A loop proline, flanked by strands and neighboring loops, marks the site examined here on a mannose-6-phosphate isomerase type II C-terminal domain-containing protein from the Terrabacteria group. The binder is a 113-residue nanobody. Every statement about binding derives from computed structures, and nothing was measured.

Target: MNMYKNSQQETVERPWGNYTVLHQDAGYKVKIIEVNPGSKLSLQLHHKRSEHWVVLSGEAKITRDEEIFVLKPQESIDIPKEAKHRLENPTKVPLSIIEIQNGDYLEEDDIVRFDDIYGRTNS

Starting nanobody: QVQLQESGGGLVQAGGSLRLSCAASGNTSIFGARGWYRQAPGKEREFVAAIYWTGKAYYADSVKGRFTISRDNAKNTVYLQMNSLKPEDTAVYYCASGGDYYWGQGTQVTVSS

Numbering is sequential along each chain, and residues belong to the nanobody unless marked as the target's. Each round is compared with the baseline, the best design so far, and replacements are carried forward only where stated.

In round 1, scoring A33G, Y52L, Y58W and Y101M together suggests far poorer binding. No reliable pose emerges. Originally, A33 and Y52 rest on target P94, the loop proline, Y58 hydrogen-bonds to target N36, and Y101 lies against target K72 and P73. The loss cannot be assigned to one replacement.

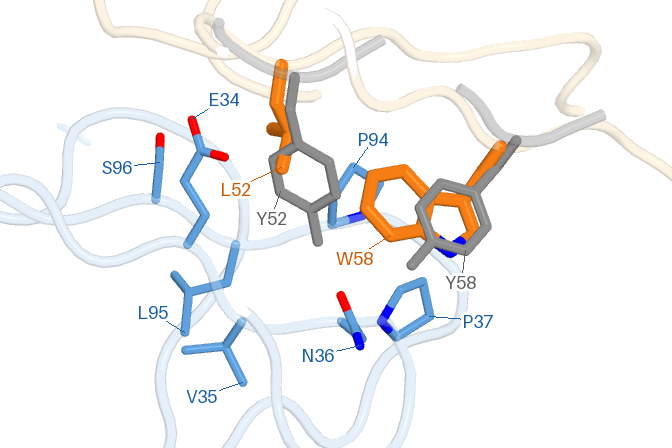
Y52L and Y58W near target E34, N36, P37 and P94, with old side chains gray, new ones orange and target residues blue. In every panel, a dashed line is a polar contact in that particular model; the text goes by what most predictions agree on, which may be fewer bonds.

In round 2, the variant carrying A50F, W53M, Y58V and Y101F is predicted to bind far worse than the baseline. Its placement is uncertain. A50 had touched target P94, and W53 had covered target T20, L22 and I32. Crowding at the proline and loss of aromatic surface are both plausible causes.

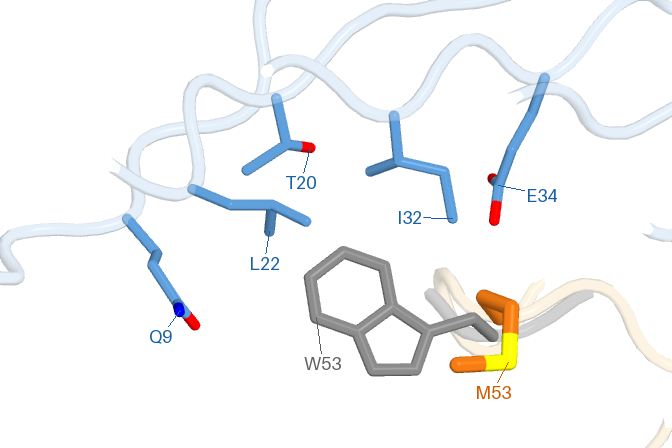
W53M, laid onto the earlier pose, near target T20, L22 and I32.

In round 3, S29R, G32T, G98R and G99D make for a far worse predicted binder, without a dependable pose. The original residues skirt target L56, S57 and G58, with G98 bonding backbone to backbone with the last. Larger side chains may obstruct this close approach.

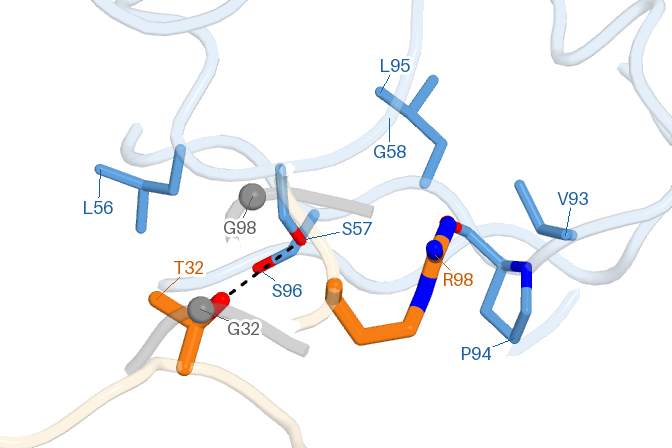
G32T and G98R near target L56, S57 and G58.

In round 4, given A33Q alone, predicted binding drops sharply. The complex cannot be modelled with confidence. A33, in CDR1, touches target P94 while its backbone hydrogen-bonds to target S57, an arrangement that probably leaves little room for glutamine.

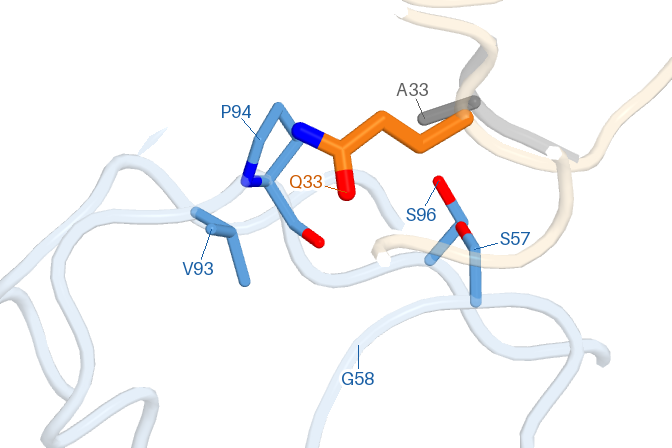
A33Q, laid onto the earlier pose, near target S57 and P94.

In round 5, Y52L alone is set against the baseline, and its computed binding is far inferior. No convincing pose remains. Y52, in CDR2, lies against target E34 and P94 and hydrogen-bonds to the backbone of target V35. Leucine offers neither the flat ring nor the hydroxyl.

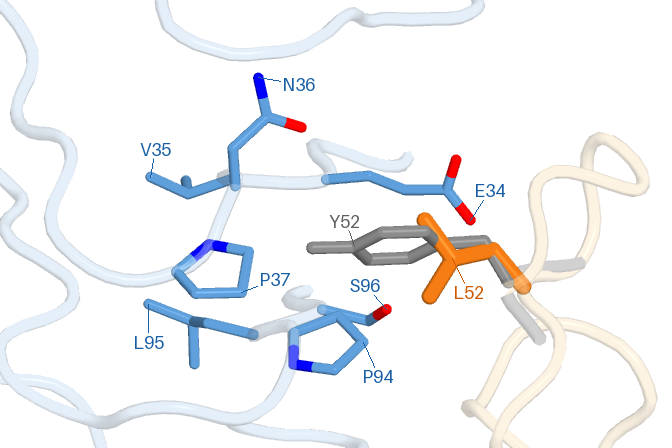
Y52L near target E34, V35 and P94.

In round 6, scoring T28I, Y52F, T54S and Y58F suggests better binding. Both tyrosine hydrogen bonds disappear, but F52 contacts target E34, V35, N36 and P94, and F58 covers target N36, P37 and P94. S54 preserves the hydrogen bonds to target E34, while position 28 still has no steady contact. The tyrosine hydroxyls appear dispensable, although no replacement can be credited individually. All four enter the baseline.

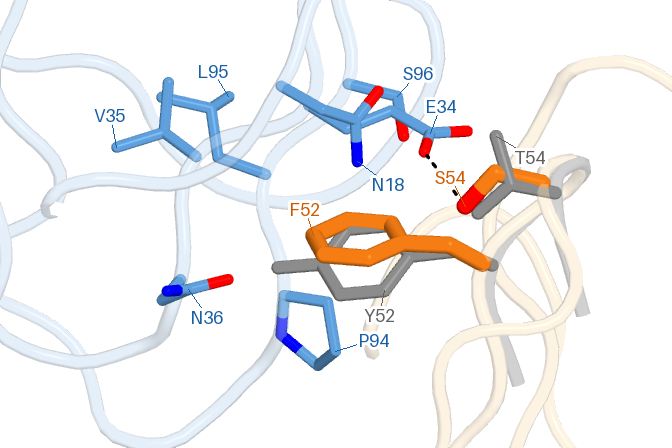
Y52F and T54S near target E34, V35, N36 and P94.

In round 7, the F58K variant is predicted to bind far worse than the baseline. Lysine only grazes target N36 and P37 and leaves target P94, while F52 loses target N36. A flexible, charged chain seems a poor substitute for a ring against prolines.

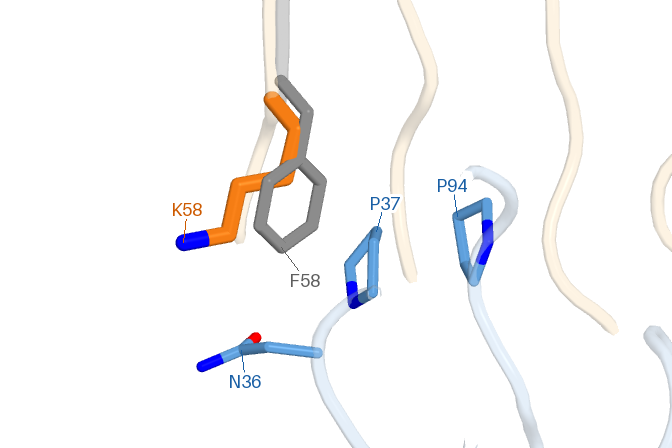
F58K near target N36, P37 and P94.

In round 8, A50I, K56G, F58Q and Y102W make for a far worse predicted binder. I50 still touches target P94, G56 gives up a marginal contact with target N36, and Q58 retains only target P37. W102 trades a hydrogen bond to target Q74 for packing there and on target P73. New contacts with target Y4, K5 and K72 evidently do not compensate, and F52 loses target V35 and N36.

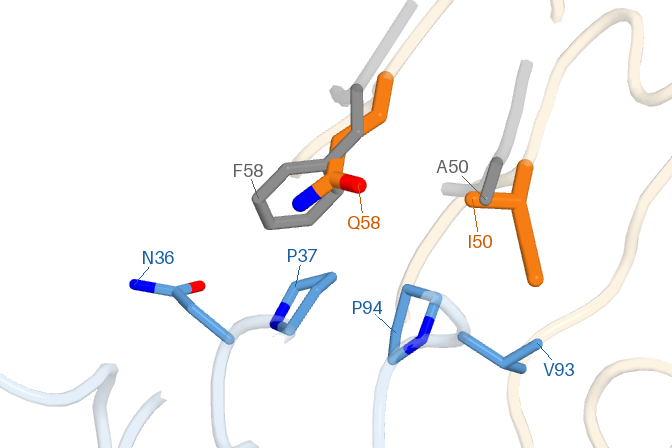
F58Q and A50I near target N36, P37 and P94.

In round 9, given F31H, predicted binding stays about level. Histidine meets target L22 and I32 as phenylalanine does, so this CDR1 position appears to tolerate a more polar ring.

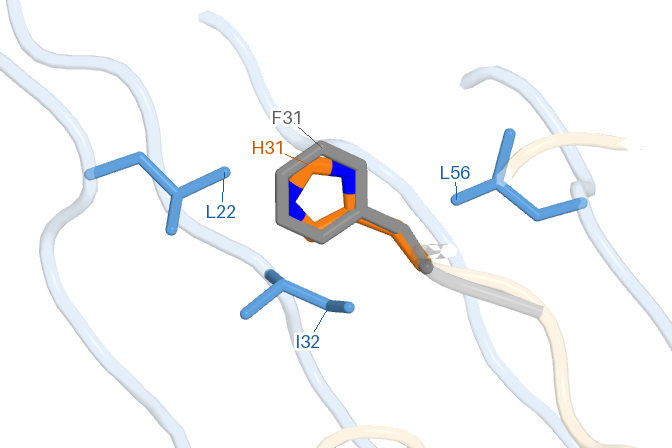
F31H near target L22, I32 and L56.

In round 10, F58N is compared with the baseline, and its computed binding is inferior. Asparagine scarcely reaches target P37 and P94, and neither it nor F52 holds target N36. The short amide probably covers too little of the prolines.

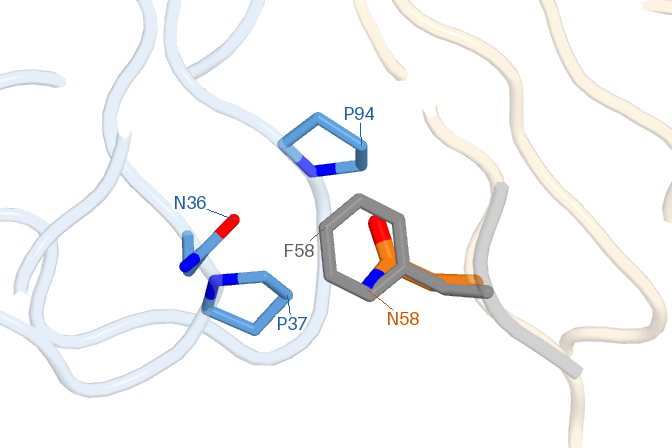
F58N near target N36, P37 and P94.

In round 11, scoring R34M suggests better binding. Neither side chain at this CDR1 position steadily touches the target, so the effect is presumably indirect. The N27 backbone gains a hydrogen bond to target Q74, and Y101 gains one to target E59 along with packing on target K72, while F52 loses target N36. R34M joins the baseline.

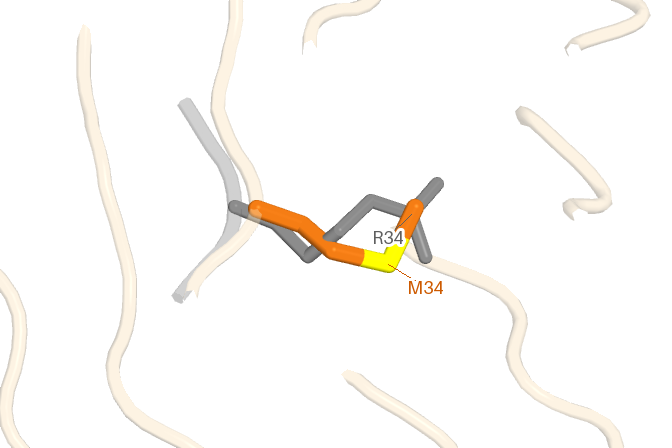
R34M, with no target residue close enough to be drawn.

In round 12, the G98H variant is predicted to bind worse than the baseline. Histidine leans on target L56 and S57, but the backbone bond from this CDR3 position to target G58 is lost. Despite added packing by F52 and Y101, the N27 and K56 hydrogen bonds also go, and W53 leaves target L22. A side chain here may displace the loop.

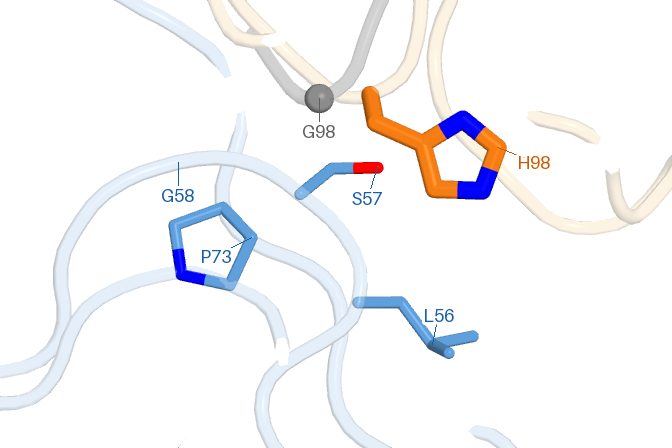
G98H near target L56, S57 and G58.

In round 13, N27I, S29R, W53Y and F58Y make for a far worse predicted binder. I27 loses the bond to target Q74, and R29 loses a faint contact with target L56. Y53 keeps its backbone bond to target E34 but meets target I32 instead of T20 and L22. Y58 regains its bond to target N36, while Y101 loses its bond to target E59. The individual contributions remain unresolved.

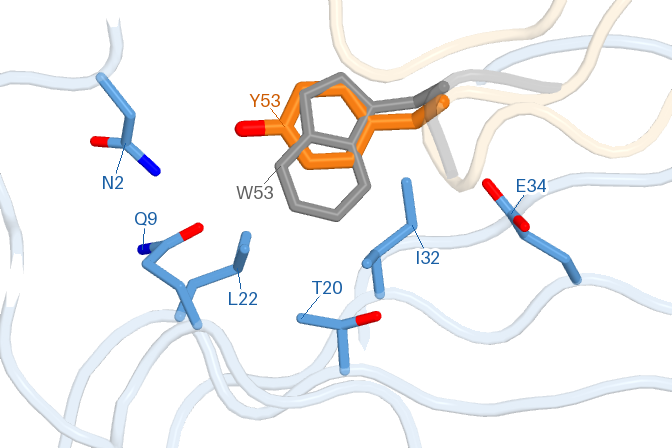
W53Y near target T20, L22, I32 and E34.

In round 14, given Y101H, predicted binding is essentially unchanged. Histidine preserves the hydrogen bond to target E59 and packing on target E59 and P73, but not K72. A33 gains contact with target P94. Either polar ring seems adequate at this CDR3 position.

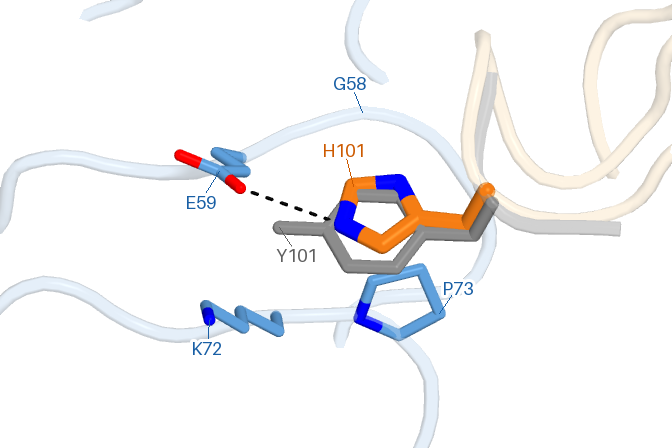
Y101H near target E59, K72 and P73.

In round 15, Y102S is set against the baseline, and its computed binding is inferior. Both Y102 and the N27 backbone had hydrogen-bonded to target Q74, and both bonds vanish. Serine is probably too short to reach from CDR3.

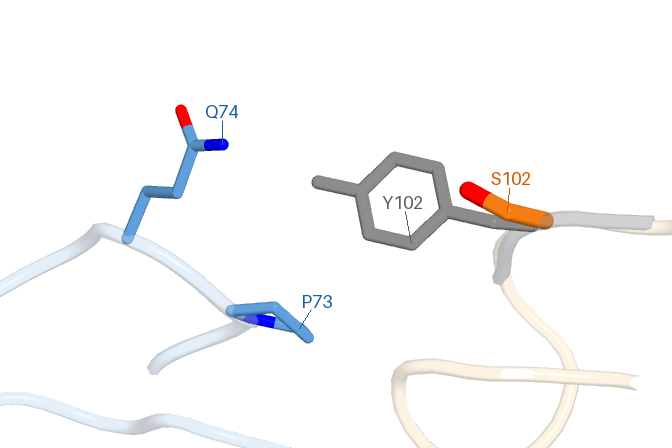
Y102S near target P73 and Q74.

In round 16, scoring F58K, now alongside M34, suggests far poorer binding. Lysine retains target N36 but neither proline. K56 exchanges its bond to target N36 for a salt bridge with target E13, and the bonds to target Q74 from N27 and to target E59 from Y101 are lost. As in round 7, the missing ring is the likely cause.

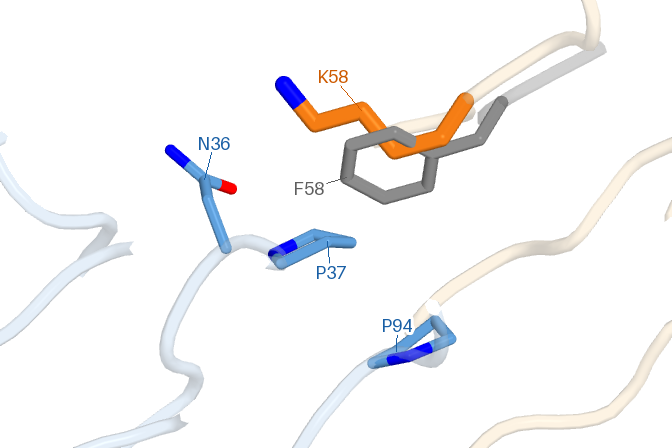
F58K near target N36, P37 and P94.

In round 17, the variant carrying F31L, F52L, G99D and Y102F is predicted to bind far worse than the baseline. It has no trustworthy pose. F52 had covered target E34, V35 and P94, and Y102 had bonded to target Q74. The result agrees with leucine's effect at position 52 in round 5, although the other replacements may contribute.

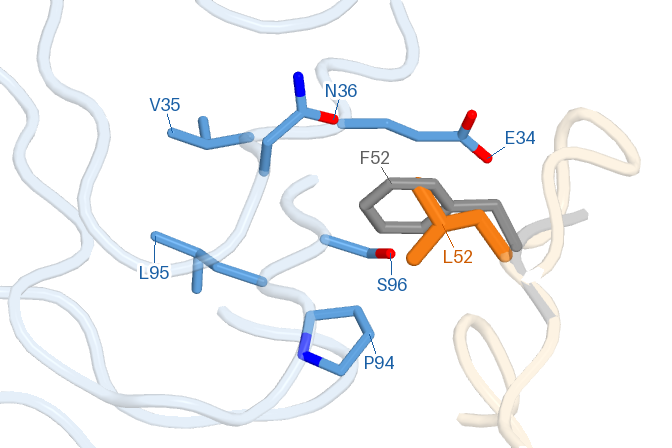
F52L, laid onto the earlier pose, near target E34, V35 and P94.

In round 18, F31V makes for a better predicted binder. Valine leaves target L22 and I32 for target L56, which I28 now also contacts. N27 trades its backbone bond to target Q74 for packing. Given that histidine matches phenylalanine, a compact aliphatic group may let CDR1 settle better than either ring does. F31V joins the baseline.

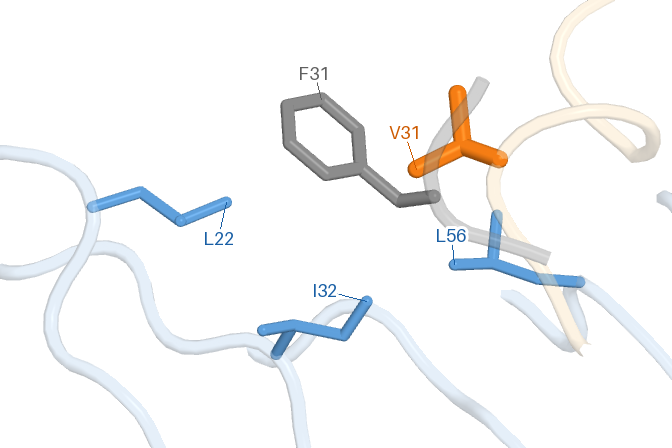
F31V near target L22, I32 and L56.

In round 19, given Y102R, predicted binding drops. Tyrosine now only brushes target P73 and Q74, and arginine makes no steady contact. N27 loses its packing on target Q74, as does D100 on target V93. Together with the serine result, this suggests that Y102 helps position its neighbors.

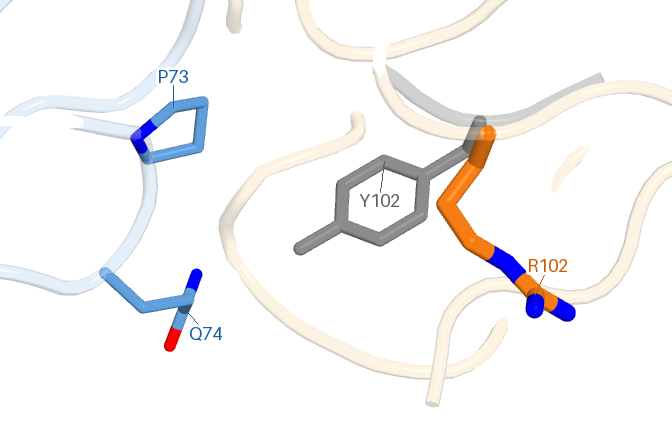
Y102R near target P73 and Q74.

The best design is that of round 18, carrying T28I, F31V, R34M, Y52F, T54S and Y58F. It is predicted to bind far better than the starting nanobody, and its interface is modelled with confidence.

Final nanobody: QVQLQESGGGLVQAGGSLRLSCAASGNISIVGAMGWYRQAPGKEREFVAAIFWSGKAFYADSVKGRFTISRDNAKNTVYLQMNSLKPEDTAVYYCASGGDYYWGQGTQVTVSS

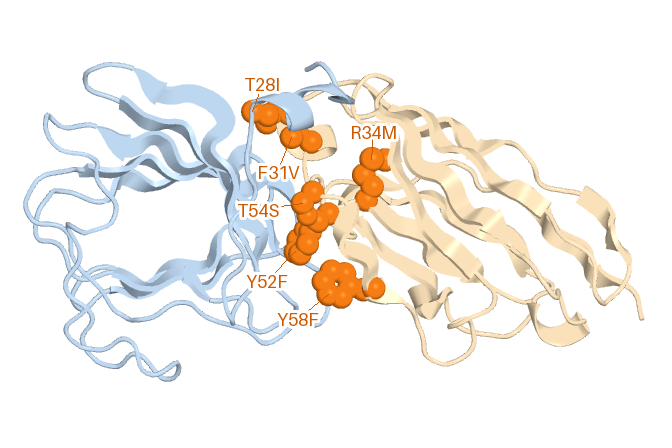
The final complex, with the target pale blue, the binder pale orange and side chains that differ from the start as orange spheres.

The predictions favor aromatic rings at positions 52 and 58, lying against target E34 to P37 and P94, with phenylalanine sufficient at both. Small residues are favored at 33 and 98, whose backbones bond to target S57 and G58. Valine at 31 joins I28 on target L56, and methionine is preferred to arginine at 34, apparently indirectly. Position 101 accepts tyrosine or histidine facing target E59, and 102 favors tyrosine. The best design also uses A50 on target P94, W53 on target T20, L22 and I32, and S54 bonded to target E34, although these positions are never varied alone.

The predictions argue against leucine at 52, lysine or asparagine at 58, glutamine at 33, histidine at 98, and serine or arginine at 102. Overall, they favor flat nonpolar surfaces against the target's P37 and P94, with little bulk where the two backbones meet.